# A minibinder against an M67 family metallopeptidase

The surface covered on this M67 family metallopeptidase from Sphingomonadales comprises a helix running from small nonpolar residues to basic ones, a neighbouring strand, and loops carrying acidic side chains. The 68-residue binder meets it with two helices and an extended N-terminal loop. All structures and binding outcomes here are computational estimates, not measurements.

Target: MRAARQLRSMDLILPLAFRATMRDAAHATPDREICGLLLGEGLRVTNILPAANSAPDPATGFEIDPAILVTAHKTARAGGPAIIGCYHSHPNGKAEPSPRDAEAAEPGSVWVIVANGQISAWRYRADRFESLAILPS

Starting binder: MTRVVIVAPGFRSERLDELLDAADRVIRALERAAGDPERRRELKRELRRLLRLMRAEYLRSERRRARR

The two are predicted to dock like this:
Amino acid sequence: MRAARQLRSMDLILPLAFRATMRDAAHATPDREICGLLLGEGLRVTNILPAANSAPDPATGFEIDPAILVTAHKTARAGGPAIIGCYHSHPNGKAEPSPRDAEAAEPGSVWVIVANGQISAWRYRADRFESLAILPS
Amino acid sequence: MTRVVIVAPGFRSERLDELLDAADRVIRALERAAGDPERRRELKRELRRLLRLMRAEYLRSERRRARR
């Protein structure tokens, strides 16, 4: 069987090391949402970029530091890894996108949520989040 | 709203390039505003405004694609 048959349009490749980084950050910051960028190509995460949460209400919301976000866009236009989505934690323990997440989401973006040691992945399409299976590589 | 602005990979327009250039100038001003928290807050507000404009440009393009 060719390896491509195991990779589907609903599968996100998220290396174990990146998952560990996300879990550790969420565990270290239980009262605030942590956040960052998912970098890569399509549904393959090749790097993550942790970001300060600039939201005025960080216990229940996140904003990726605007300077980090602009810099990532410039890097992608210069031939660096593309921005494919974001990750953030939910201190309330719910590993599902919130209504605020849906208001922020852009078509095609990948969202990874860390909550209570769980990691879930989603793609925003047709005005809703669709679940993605997570593969290590 | 102060939400993440994620411009889809590969989307390009002259408007987006202009907005990114403006944002770059604000980033340079932020580098010069070290030690001035009030000025840094002002500059970050301008970055958010520019990012919202970039998002609006992308969403306009996606709405056209979705209707075909």
């Amino acid at each position: 069987m060719r390896a491509a048959r195991q990779l589907r349009s609903m599968d996100l490749i998220l290396p174990l090391a990146f998952r560990a980084t996300m879990r550790d950050a969420a565990h270290a910051t239980p009262d605030r949402e942590i956040c960052g960028l998912l970098l890569g190509e399509g549904l393959r995460v090749t790097n993550i970029l942790p970001a300060a949460n600039s939201a005025p209400d960080p216990a229940t919301g996140f904003e990726i530091d605007p300077a980090i976000l602009v810099t990532a866009h410039k890097t992608a236009r210069a031939g660096g890894p593309a921005i494919i989505g974001c990750y953030h934690s939910h201190p309330n323990g719910k590993a599902e996108p919130s209504p605020r997440d849906a208001e922020a989401a852009e078509p095609g973006s990948v969202w990874v949520i860390v909550a209570n040691g769980q990691i879930s992945a989603w793609r925003y399409r047709a005005d809703r989040f669709e679940s993605l299976a997570i593969l290590p590589s | 709203m102060t939400r993440v602005v994620i411009v889809a990979p590969g989307f390009r327009s002259e408007r987006l390039d202009e907005l990114l250039d403006a944002a770059d100038r604000v980033i340079r001003a932020l580098e010069r505003a070290a030690g001035d928290p009030e000025r840094r807050r002002e500059l970050k507000r301008e970055l958010r405004r520019l990012l919202r404009l970039m998002r609006a440009e992308y969403l306009r393009s996606e709405r056209r694609r979705a209707r075909r």

Each mutant carries a binder substitution made in the incumbent, the best design so far.

## I6G

Binder I6, in the N-terminal loop, packs against target I83, G85 and C86, and its backbone hydrogen-bonds to target E106. Next to the incumbent, I6G is predicted to bind about equally well. Glycine loses the packing but keeps the hydrogen bond, which may suffice in this background.

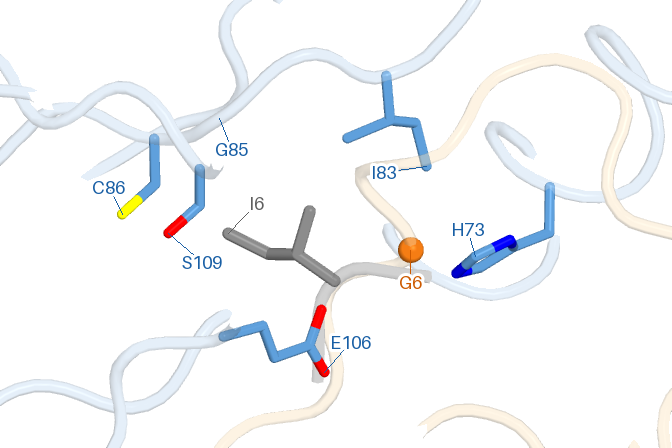
I6G near target I83, G85, C86 and E106, with the old side chain gray, the new orange and target residues blue. Only one of the repeated predictions is pictured each time, with dashes for its possible hydrogen bonds; the text counts only contacts that most of the models share.

## A23Y

A23, on the first helix, rests against target V70. Compared with the incumbent, A23Y has far weaker predicted binding. No reliable pose emerges; the ring probably cannot fit where the helices meet.

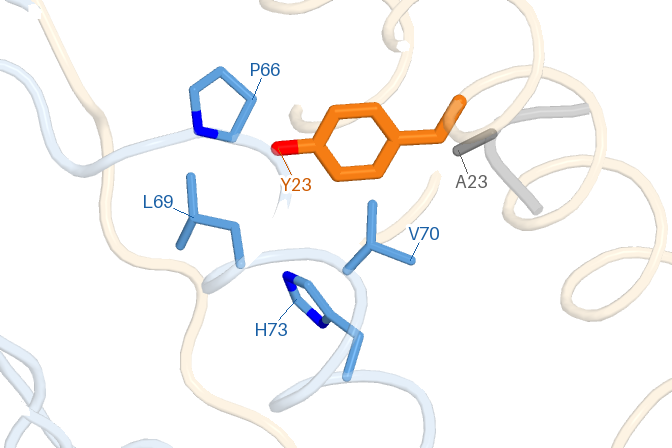
A23Y with target P66, L69, V70 and H73.

## A23E

Glutamate now replaces the same alanine facing target V70. The modelled binding is much looser than the incumbent's, again without a trustworthy pose. Both replacements suggest a shortage of room, and glutamate would also put charge against a nonpolar surface.

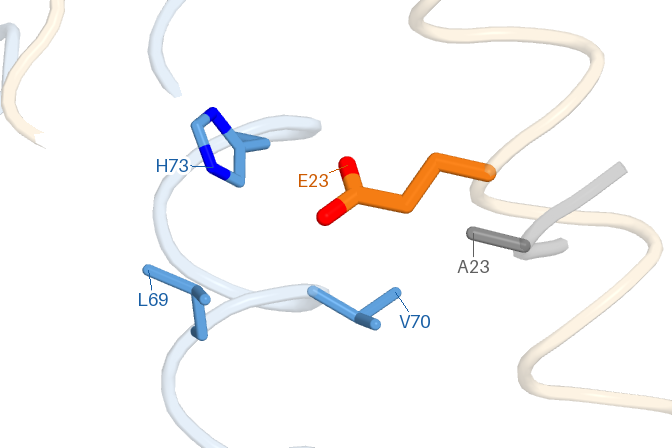
A23E with target L69, V70 and H73.

## V5K

V5, in the loop, only grazes target L69, H73 and E106. V5K leaves the predicted hold about as it was. Lysine packs against target A104 while binder R3 loses that contact, perhaps an even trade.

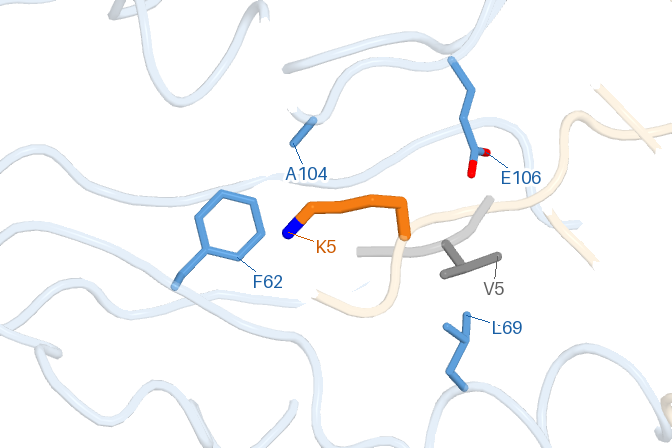
V5K with target L69, A104 and E106.

## L20P

L20, on the first helix, lies against target H73 and R77. Proline here is expected to weaken binding. The pose changes, with P20 touching target K74 and R77. Proline lacks the amide hydrogen a helix needs, so distortion may compound the loss of leucine.

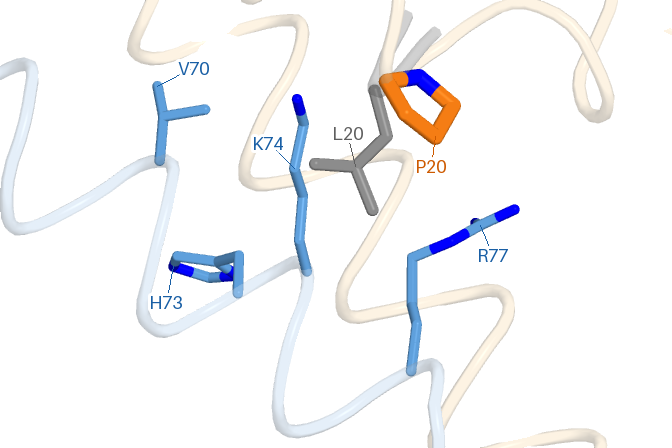
L20P with target H73, K74 and R77.

## V7A

V7 packs on target H73, and its backbone bonds to target E106. The computed engagement of V7A is comparable to the incumbent's. Alanine loses both interactions and merely brushes target I83, suggesting that the loop can settle in another way.

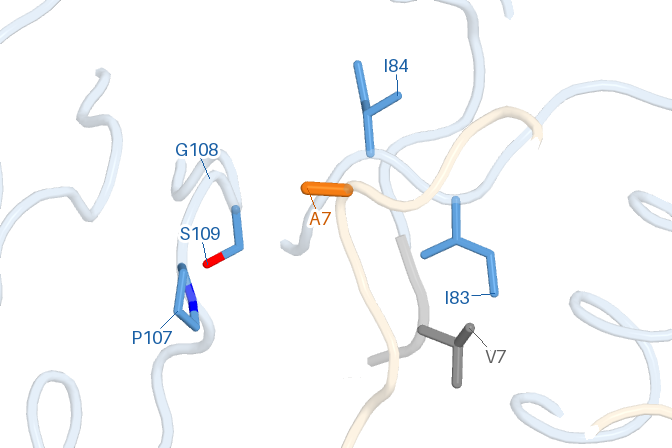
V7A with target I83, I84 and P107, the old binder overlaid on the new pose.

## R48V

R48, on the second helix, packs against target E63 and forms a salt bridge with it. R48V is predicted to bind about as well as the incumbent. Valine just reaches target P66, and the lost bridge seems dispensable, perhaps because water competes for those charges.

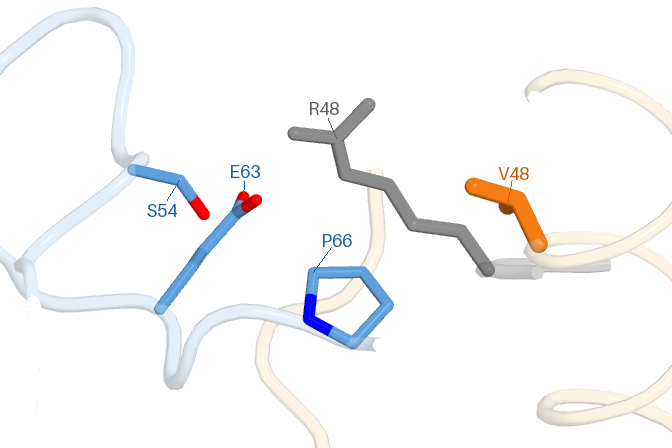
R48V with target S54, E63 and P66.

## E62D

Binder E62, late in the second helix, packs on target P107. Against the incumbent, E62D is about equivalent in predicted binding. The shorter aspartate keeps both the charge and the contact, which probably explains the tolerance.

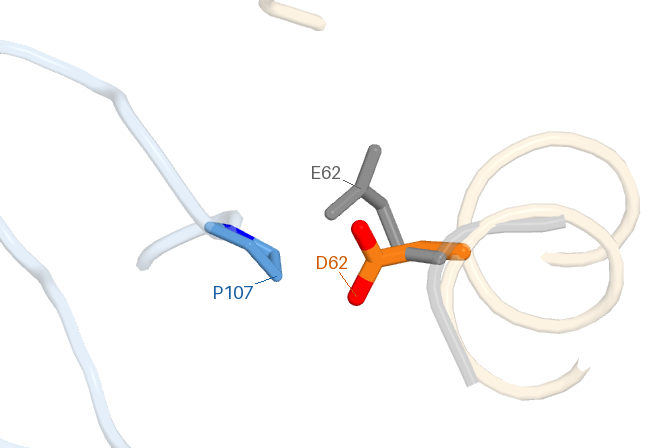
E62D with target P107.

## S61A

S61, also on the second helix, has no persistent contact with the target. S61A is modelled as binding far more tightly and becomes the incumbent, the first substitution carried forward.

Alanine makes no steady contact either. The gains appear at the N-terminus: the backbone of binder M1 bonds to target D57, and binder T2 packs on target F62 and A104, while binder R3 leaves A104. Alanine favors helices more than serine does and may steady the fold, but local contacts do not explain so large an effect.

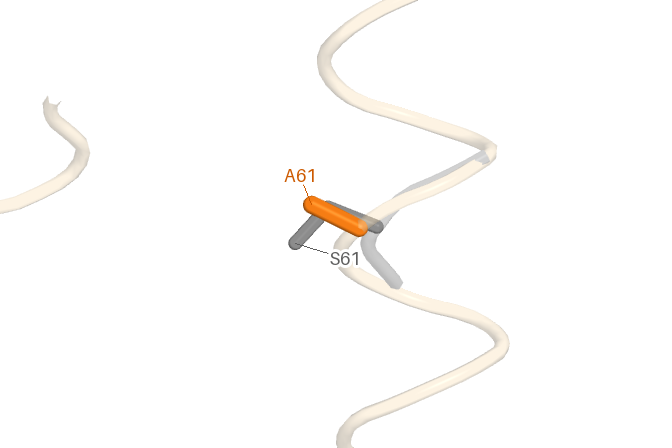
S61A, with no target residue close enough to be drawn.

## I6G in the S61A background

I6 now packs on target S109 as well as I83, G85 and C86. This time I6G leaves the predicted hold far looser. Glycine again keeps only the backbone bond to target E106, and the backbone bonds from binder M1 to target D57 and binder R3 to target I64 disappear. I infer that this arrangement of the loop depends on isoleucine in a way the starting one does not.

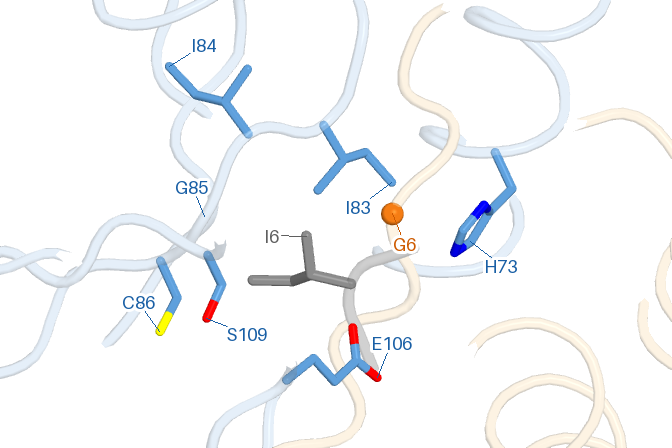
I6G with target I83, G85, C86, E106 and S109.

## L51W

L51, on the second helix, sits against the nonpolar target residues P66, L69 and V70. Tryptophan is predicted to weaken binding sharply. It keeps target L69 and reaches H73 but loses P66 and V70, while binder T2 leaves target A104 and W111. The indole is probably too bulky to sit where leucine does.

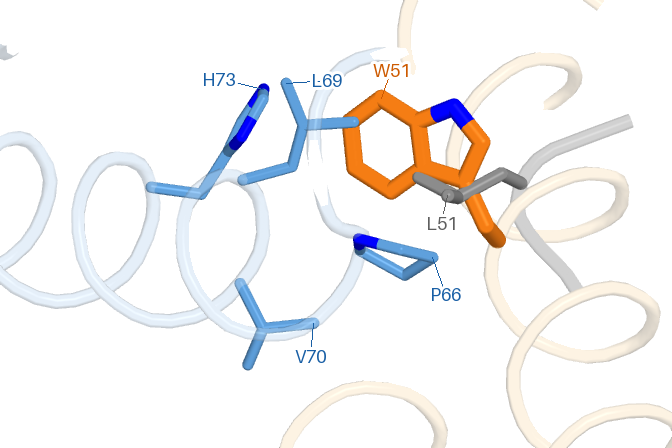
L51W with target P66, L69, V70 and H73.

## E62V

Valine replaces the binder glutamate that packs on target P107. Computed engagement falls far below the incumbent's. Valine has no lasting contact, and binder T2 loses target F62 and A104. Losing the P107 contact or the charge may matter, since aspartate retains both, although that mutant lacks S61A.

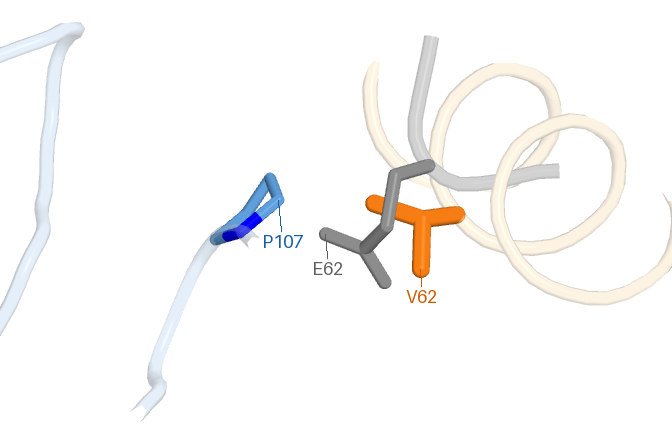
E62V with target P107.

## L16R

L16, on the first helix, packs against target R77. L16R is predicted to bind worse than the incumbent. Arginine hydrogen-bonds to target H73 but gives up the packing, and some N-terminal contacts go too. Positive charge probably suits this basic neighbourhood poorly.

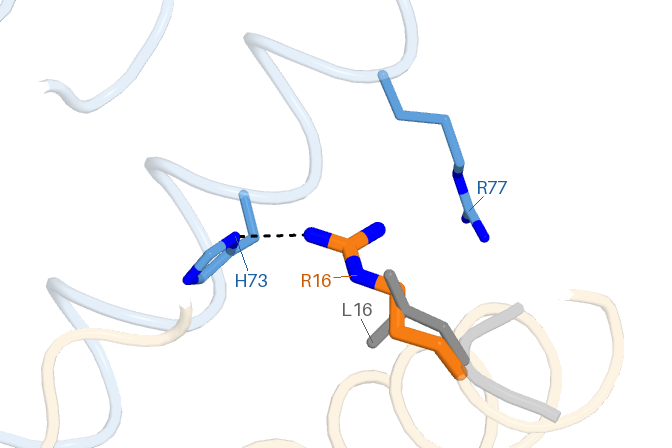
L16R with target H73 and R77.

## D17N

Neighbouring D17 forms a salt bridge with target R77. Compared with the incumbent, D17N has weaker modelled binding. Asparagine bonds to R77 through its backbone instead. Binder D21 and D24 gain bridges to target R77 and K74, respectively, but apparently cannot make up for the lost charge and N-terminal contacts.

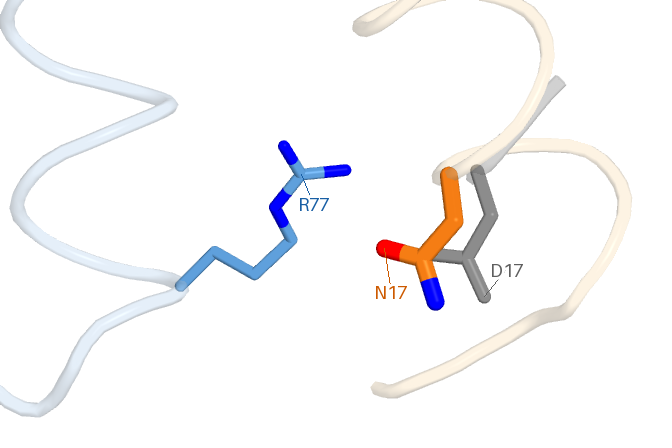
D17N with target R77.

## I6M

Methionine replaces the isoleucine resting on target I83, G85, C86 and S109. The mutant is expected to bind much more loosely than the incumbent. M6 packs only on target G85 and E106, and binder T2 loses target F62 and A104. Together with glycine in this background, this suggests that isoleucine's branched shape matters beyond its hydrophobicity.

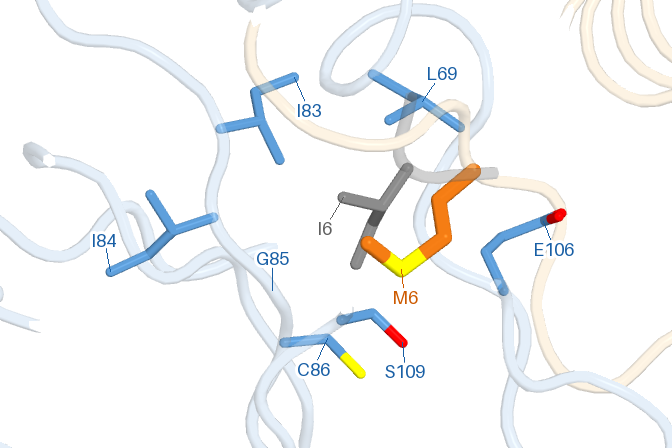
I6M with target I83, G85, C86, E106 and S109.

## I27V

I27, on the first helix, packs against target A67 and V70. I27V tightens the predicted hold and becomes the incumbent. Valine touches the same residues with one carbon fewer. It may let the helices sit more comfortably, though the contacts alone do not explain the gain.

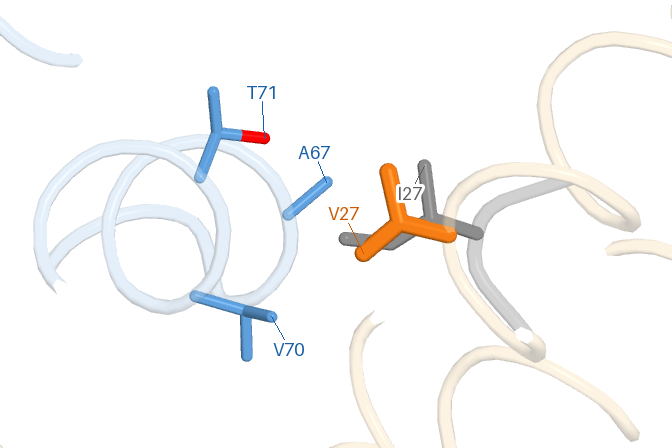
I27V with target A67, V70 and T71.

## S61A/I27V

The best design overall is S61A/I27V, with a confidently modelled interface and far stronger predicted binding than the start.

Final binder: MTRVVIVAPGFRSERLDELLDAADRVVRALERAAGDPERRRELKRELRRLLRLMRAEYLRAERRRARR

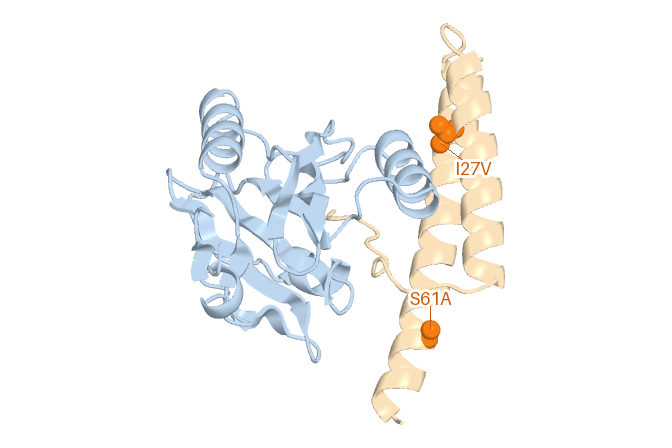
The final complex, with the target pale blue, the binder pale orange and the substituted side chains as orange spheres.

## What this target wants

The predictions favor compact nonpolar side chains against target P66, A67, L69 and V70: alanine at binder position 23, valine at 27 and leucine at 51. Avoid bulk at 23 and 51, and glutamate at 23. Toward target H73, K74 and R77, they favor leucines at 16 and 20 and aspartate at 17, over arginine, proline and asparagine respectively.

They also favor alanine at binder position 61, away from the interface, and an acidic residue rather than valine at 62, beside target P107. With A61 present, position 6 needs its isoleucine against target I83, G85, C86 and S109, and the N-terminus lies along target F62, I64 and W111. Binder positions 5, 7 and 48 appear more forgiving, but only in the starting background, and I6G shows that such tolerance may not carry over.